Side-chain recognition between a minibinder and a tetratricopeptide repeat protein

The target was a tetratricopeptide repeat-containing protein from Selenomonas ruminantium, with the sequence: MNDSKEVAAYFNRGVCYMQMKSYTNALNDFNVAITINPKFANGYLYYMRGNTYGILGDFDKAIVDHKKALEINPNFEEARRSLQADYENMKMRG

The starting design was a 70-residue minibinder: SPENLENATPEEKEIIRELRRRLAGIAERAKAKGFSTIYEPVMGILAEEPSIDVLEDSLATYEKLEAAAA

In silico complex, binder last:
């Protein structure tokens, strides 16, 4: 059984794509990781995809993902701050 | 499999502890330098009870990212 190894591989490669600013590729890898194990990394998986959506200006999807991160990990302060920023960014979208 | 960790030999437990220590070291250094894009995903990996294979793959990834950020 390689589910843990497989989900970690997609998560880690998604992070590498984020560092390269290859955001569409990062989304693709985070999507696969979520399909395998949506609770992987104690909320950080959804947090990372939410951040990617936020960079791309898709604040509706960023909000959904940051909320999912907080559902998995209620003490996730970075996700809470990012969720607040998502709401602020959506209000300023013109 | 994840169940093998409950039956891990003393040697395997020591390997896991050392690999986790190395990964945590990357997170601590990244946090000190403000590299949240390295620190945060490493904390996510450490929240799992990862196998030796996952720890080794993660170390290879995050050591490379740390070196590139330096």
């Amino acid at each position: 059984m390689n589910d843990s190894k497989e989900v970690a591989a997609y998560f880690n490669r998604g992070v590498c794509y984020m560092q390269m600013k290859s955001y569409t590729n990062a989304l693709n890898d985070f999507n696969v990781a979520i399909t395998i194990n949506p609770k992987f990394a104690n909320g950080y998986l959804y947090y990372m995809r939410g951040n990617t959506y936020g960079i791309l200006g898709d604040f509706d999807k960023a909000i959904v993902d940051h909320k999912k991160a907080l559902e998995i990990n209620p003490n996730f302060e970075e996700a809470r701050r990012s969720l607040q920023a998502d709401y602020e960014n959506m209000k300023m979208r013109g | 499999s994840p169940e093998n960790l409950e039956n891990a030999t003393p040697e395997e437990k020591e390997i896991i502890r050392e690999l986790r220590r190395r990964l945590a070291g990357i997170a601590e250094r990244a946090k000190a330098k403000g590299f949240s894009t390295i620190y945060e995903p490493v904390m996510g990996i450490l929240a799992e009870e990862p196998s030796i294979d996952v720890l080794e793959d993660s170390l290879a990834t995050y050591e490379k990212l740390e070196a590139a950020a330096a």

The target's site was mostly helical, including Lys5, Phe11, Asn12, Val15, Cys16 and Gln19 along one stretch and Tyr44, Tyr47, Met48 and Glu78 further on, with a loop contributing Lys39 to Asn42. The binder faced it mainly with its third and fourth helices. All structures and binding effects described here were predicted, not measured. Each candidate carried one replacement and was compared with the incumbent, the best design up to that point.

Taken alone, Asp53Arg was predicted to loosen binding relative to the starting design. Both side chains rested against target Lys5 from the binder's fourth helix, but arginine put a positive charge beside the lysine, probably turning attraction into repulsion.

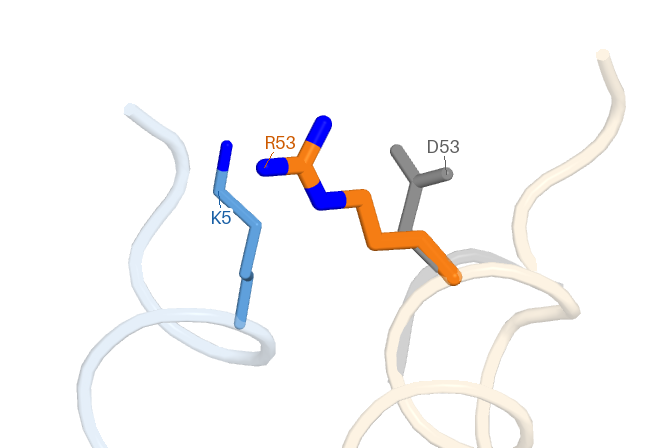
Asp53Arg beside target Lys5, with the old side chain gray, the new one orange and the target residue blue. The close-ups each come from a single predicted structure, whose polar contacts are dashed; the text goes by what most predictions agree on, which may be fewer bonds.

Predicted binding strength for Asp57Gln seemed level with the incumbent's. The aspartate, on the fourth helix, had no lasting partner, whereas glutamine lay against target Ala9 and hydrogen-bonded to target Asn12. These added contacts brought no evident benefit, and aspartate stayed.

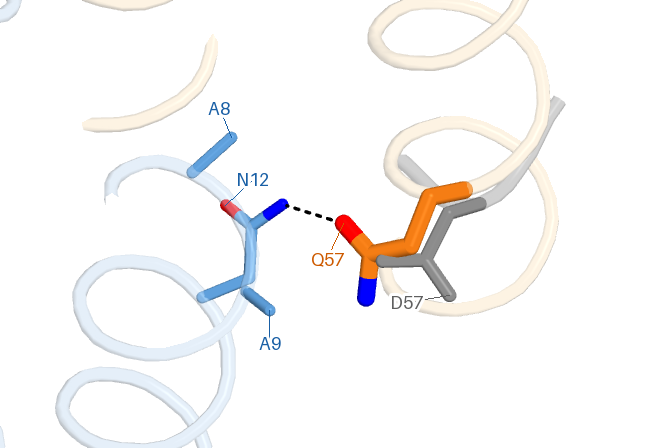
Asp57Gln with target Ala8, Ala9 and Asn12.

When introduced into the fourth helix, Tyr62Ser greatly impaired modelled binding. Tyrosine had covered target Asn12 and Val15 while hydrogen-bonding to the asparagine; with serine, the binder could not be placed reliably. Serine kept a hydroxyl but presumably lacked the reach and surface of the ring.

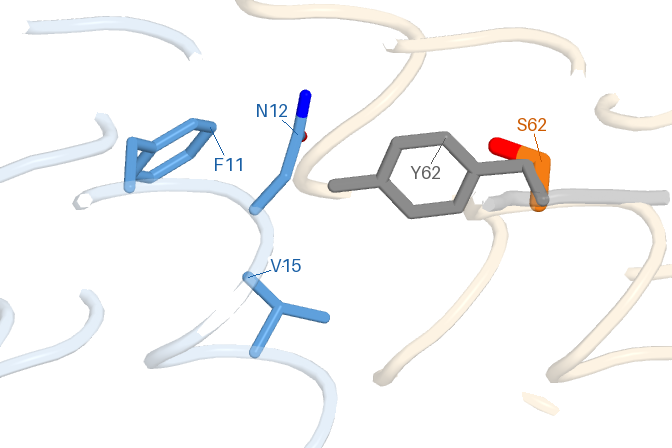
Tyr62Ser with target Phe11, Asn12 and Val15.

The Glu40Asp candidate was expected to bind about as tightly as the incumbent and was not kept. From the third helix, either acid packed against target Tyr44 and Tyr47 and hydrogen-bonded to the latter. Binder Pro41 gained contact with target Met48, but the shorter side chain still left a negative charge near target Glu78.

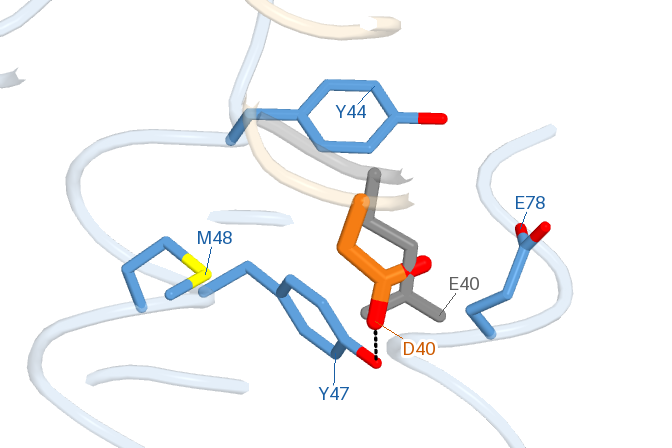
Glu40Asp with target Tyr44, Tyr47, Met48 and Glu78.

Computed affinity for Gly44Tyr appeared about unchanged, so glycine remained. This third-helix glycine had only grazed target Ala41 and Tyr44, while the new ring lay against both and reached target Phe76. Nearby, binder Glu40 left target Tyr47 to hydrogen-bond with target Tyr44, against which binder Pro41 now packed in place of Met43. Binder Asp57 also gained a hydrogen bond to target Asn12. The gains and losses may have cancelled.

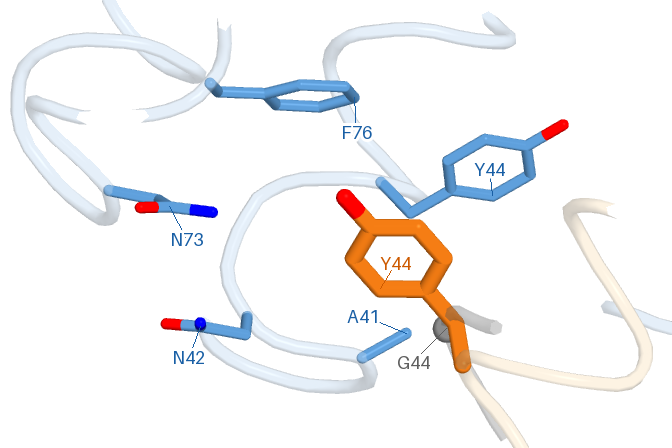
Gly44Tyr with target Ala41, Asn42, Tyr44, Asn73 and Phe76.

Introducing Leu65Asp severely weakened predicted binding. Leucine, on the fourth helix, had rested on target Cys16 and Gln19. Aspartate gave up that packing for a hydrogen bond to the glutamine, which lost its bond to binder Thr37. A charged group, costly to strip of water, was probably a poor substitute for nonpolar surface.

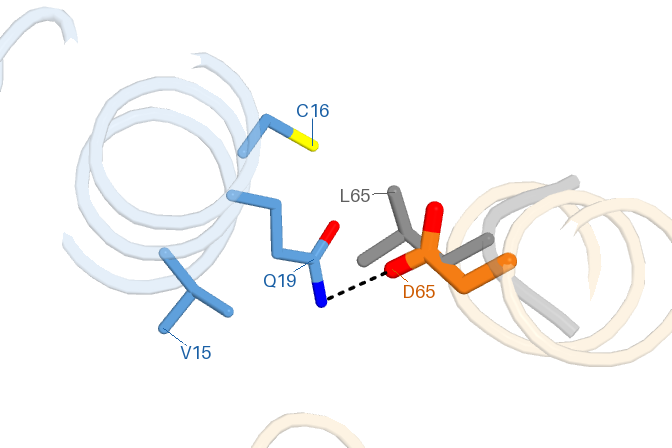
Leu65Asp with target Val15, Cys16 and Gln19.

On its own, Tyr62Met was predicted to make binding far weaker than the incumbent's. Methionine merely brushed target Asn12 and Val15 and lacked the tyrosine's hydrogen bond. Elsewhere, binder Pro41 reached target Met48, and target Gln19 exchanged its hydrogen bond to binder Thr37 for one to the backbone of binder Leu65. A flexible hydrophobic chain apparently could not stand in for the phenol.

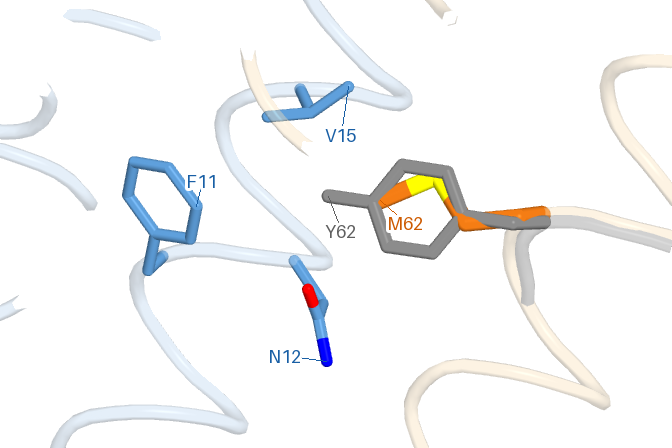
Tyr62Met with target Phe11, Asn12 and Val15.

Modelled binding strength for Ile38Leu was close to the incumbent's, and isoleucine was retained. Both isomers made only glancing contact with target Gln19 from the third helix, so moving the branch point probably mattered little.

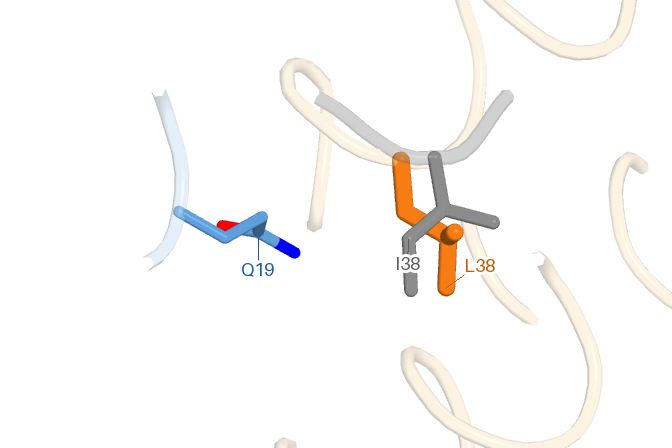
Ile38Leu with target Gln19.

Placed in the binder, Gly44Ala impaired predicted binding. The added methyl group met target Tyr44, which glycine had only skimmed, and the contacts of binder Glu40, Pro41, Met43 and Asp57 shifted as they had with Gly44Tyr. Size alone could not explain the result, since tyrosine had been tolerated. Alanine perhaps caused the same disturbance with too little new packing to repay it.

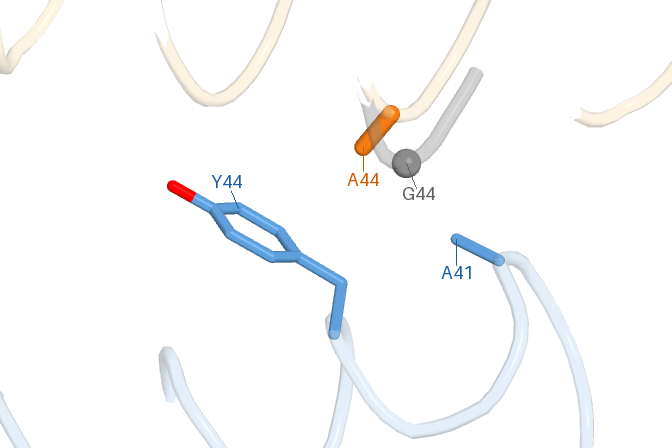
Gly44Ala with target Ala41 and Tyr44.

The Tyr62Gln candidate was expected to bind much less tightly than the incumbent. No dependable binding arrangement emerged, although an amide can form hydrogen bonds. Together with serine and methionine, this suggested that target Asn12 and Val15 favored a rigid ring and a polar tip in one side chain.

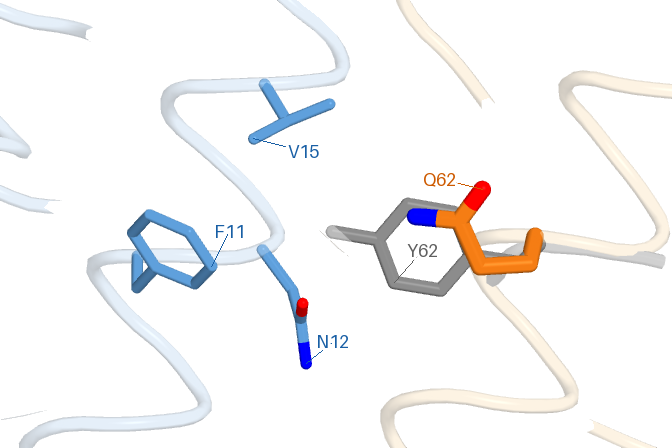
Tyr62Gln with target Phe11, Asn12 and Val15.

Computed affinity for Thr61Lys fell far below the incumbent's. Threonine had leaned on target Asn12 from the fourth helix, and lysine kept that contact while adding target Cys16. The contacts did not explain the loss, though confining a long, charged side chain may have been costly.

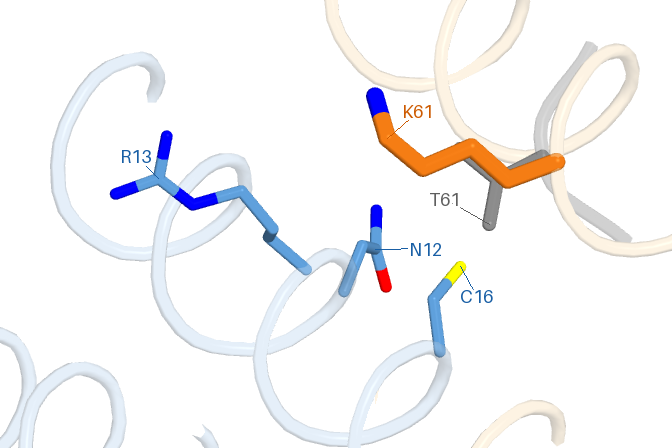
Thr61Lys with target Asn12, Arg13 and Cys16.

When introduced into the third helix, Glu40Phe improved predicted binding, and this candidate became the incumbent. Phenylalanine gave up the hydrogen bond to target Tyr47 but packed against target Tyr44, Tyr47 and Glu78. Unlike aspartate, it removed the negative charge near Glu78 and offered the tyrosines an aromatic partner, either of which may have helped. Binder Pro41 gained contact with target Met48, binder Val54 left target Ala8, and the hydrogen bond to target Gln19 passed from binder Thr37 to the Leu65 backbone.

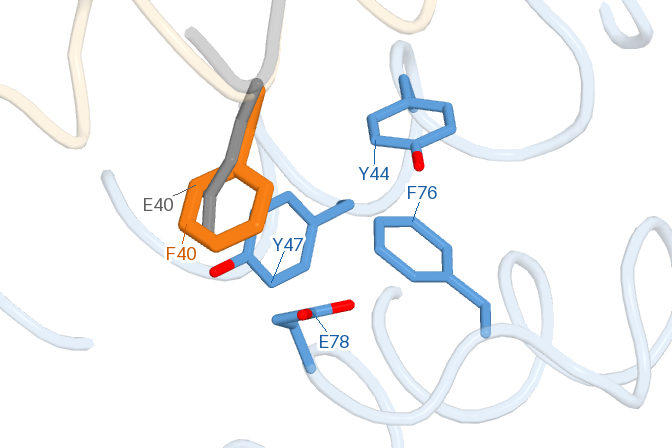
Glu40Phe with target Tyr44, Tyr47, Phe76 and Glu78.

Added to this new incumbent, Leu65Phe was predicted to loosen binding greatly. The ring kept leucine's contacts with target Cys16 and Gln19 and added target Val15, but the backbone hydrogen bond to Gln19 disappeared. Binder Thr37 and Val54 recovered their earlier contacts, and binder Phe40 reached target Phe76. These changes gave no clear reason for so large a loss; the ring may have fitted less comfortably than leucine.

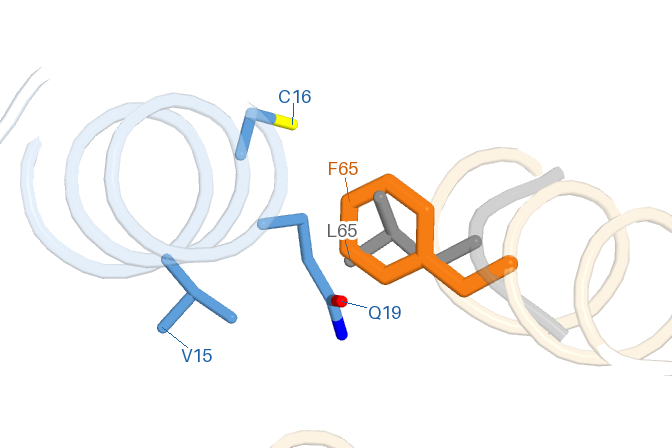
Leu65Phe with target Val15, Cys16 and Gln19.

Modelled binding strength for Ser58Lys was far lower than the incumbent's. Serine had hydrogen-bonded to target Asn12 from the fourth helix, and with lysine the binder's position became uncertain. A space suited to a small hydroxyl probably could not house a long, charged chain.

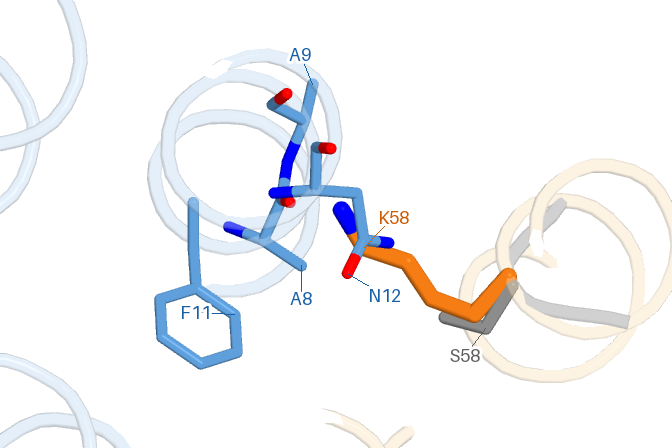
Ser58Lys superimposed on the incumbent's pose, with target Ala8, Ala9, Phe11 and Asn12.

Introducing Pro41Gly strengthened predicted binding, and it was carried forward with Glu40Phe. Proline had pressed against target Phe11, Val15 and Met48, which glycine scarcely reached. Around it, binder Ile38 settled onto target Gln19, binder Ala47 met target Ala41, and binder Ile45 exchanged target Phe40 for Asn12, while binder Leu65 lost its backbone hydrogen bond. Removing the proline ring may have let the third helix seat itself better.

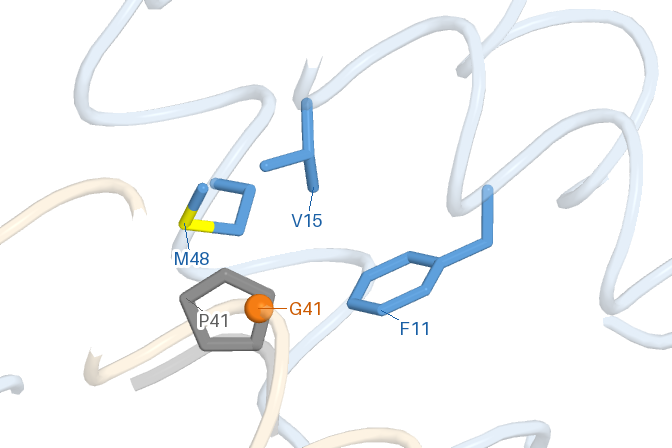
Pro41Gly with target Phe11, Val15 and Met48.

The Met43Arg candidate was expected to bind about as tightly as this incumbent and was set aside. Arginine preserved methionine's packing on target Tyr44 from the third helix and added a hydrogen bond to it, whose value was perhaps offset by competition with water.

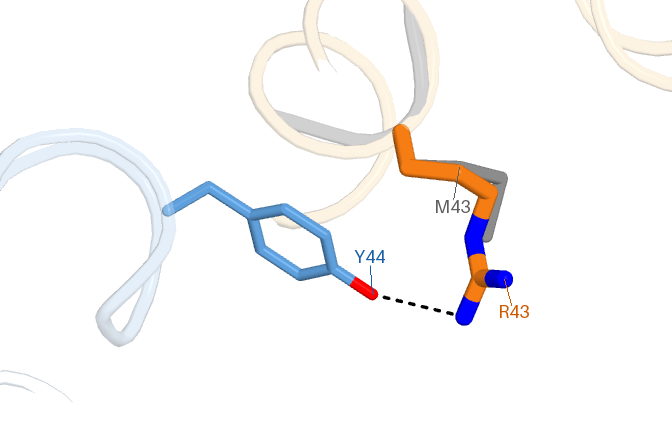
Met43Arg with target Tyr44.

Predicted affinity for Asp57Glu seemed level with the incumbent's, so aspartate stayed. Both acids only skirted target Lys5, and the extra methylene found no new partner.

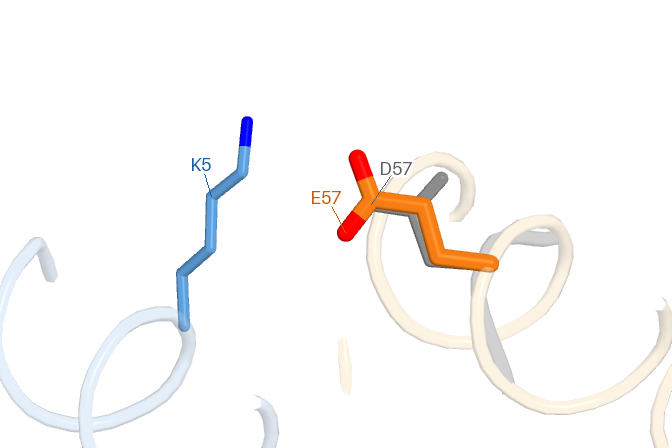
Asp57Glu with target Lys5.

The best design overall combined Glu40Phe and Pro41Gly. It had a confidently modelled interface and was predicted to bind far better than the starting design. Its sequence was: SPENLENATPEEKEIIRELRRRLAGIAERAKAKGFSTIYFGVMGILAEEPSIDVLEDSLATYEKLEAAAA

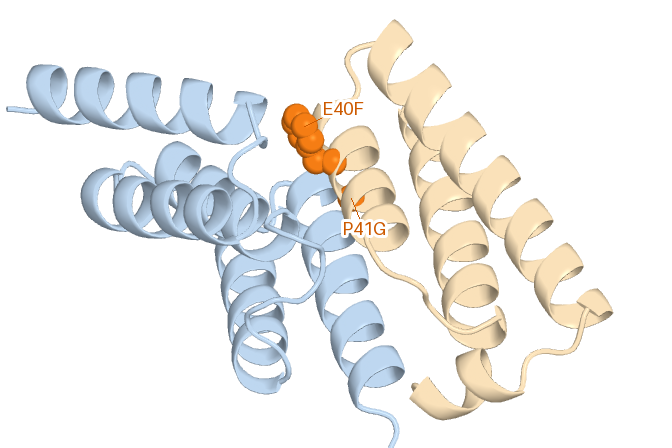
The final complex, with the target pale blue, the binder pale orange and the side chains that differ from the start as orange spheres.

On the binder's fourth helix, the predictions favored a small hydrogen-bonding serine at 58 for target Asn12, tyrosine at 62 for target Asn12 and Val15, and aliphatic leucine at 65 for target Cys16 and Gln19. On the third, they favored an uncharged aromatic ring at 40, against target Tyr44, Tyr47, Met48 and Glu78, and glycine over proline at 41, a change tested only alongside that ring. Binder Thr37, Ile38, Met43, Ile45, Ala47 and Val54 supplied further packing, and binder Glu48 hydrogen-bonded to the backbone of target Ala41.

The predictions disfavored arginine at binder position 53, lysine at 58 or 61, alanine at 44, aspartate or phenylalanine at 65, and every tested replacement of Tyr62. Extra hydrogen bonds from positions 43 and 57 brought no clear computed gain, suggesting that matching shape and charge mattered more than adding contacts.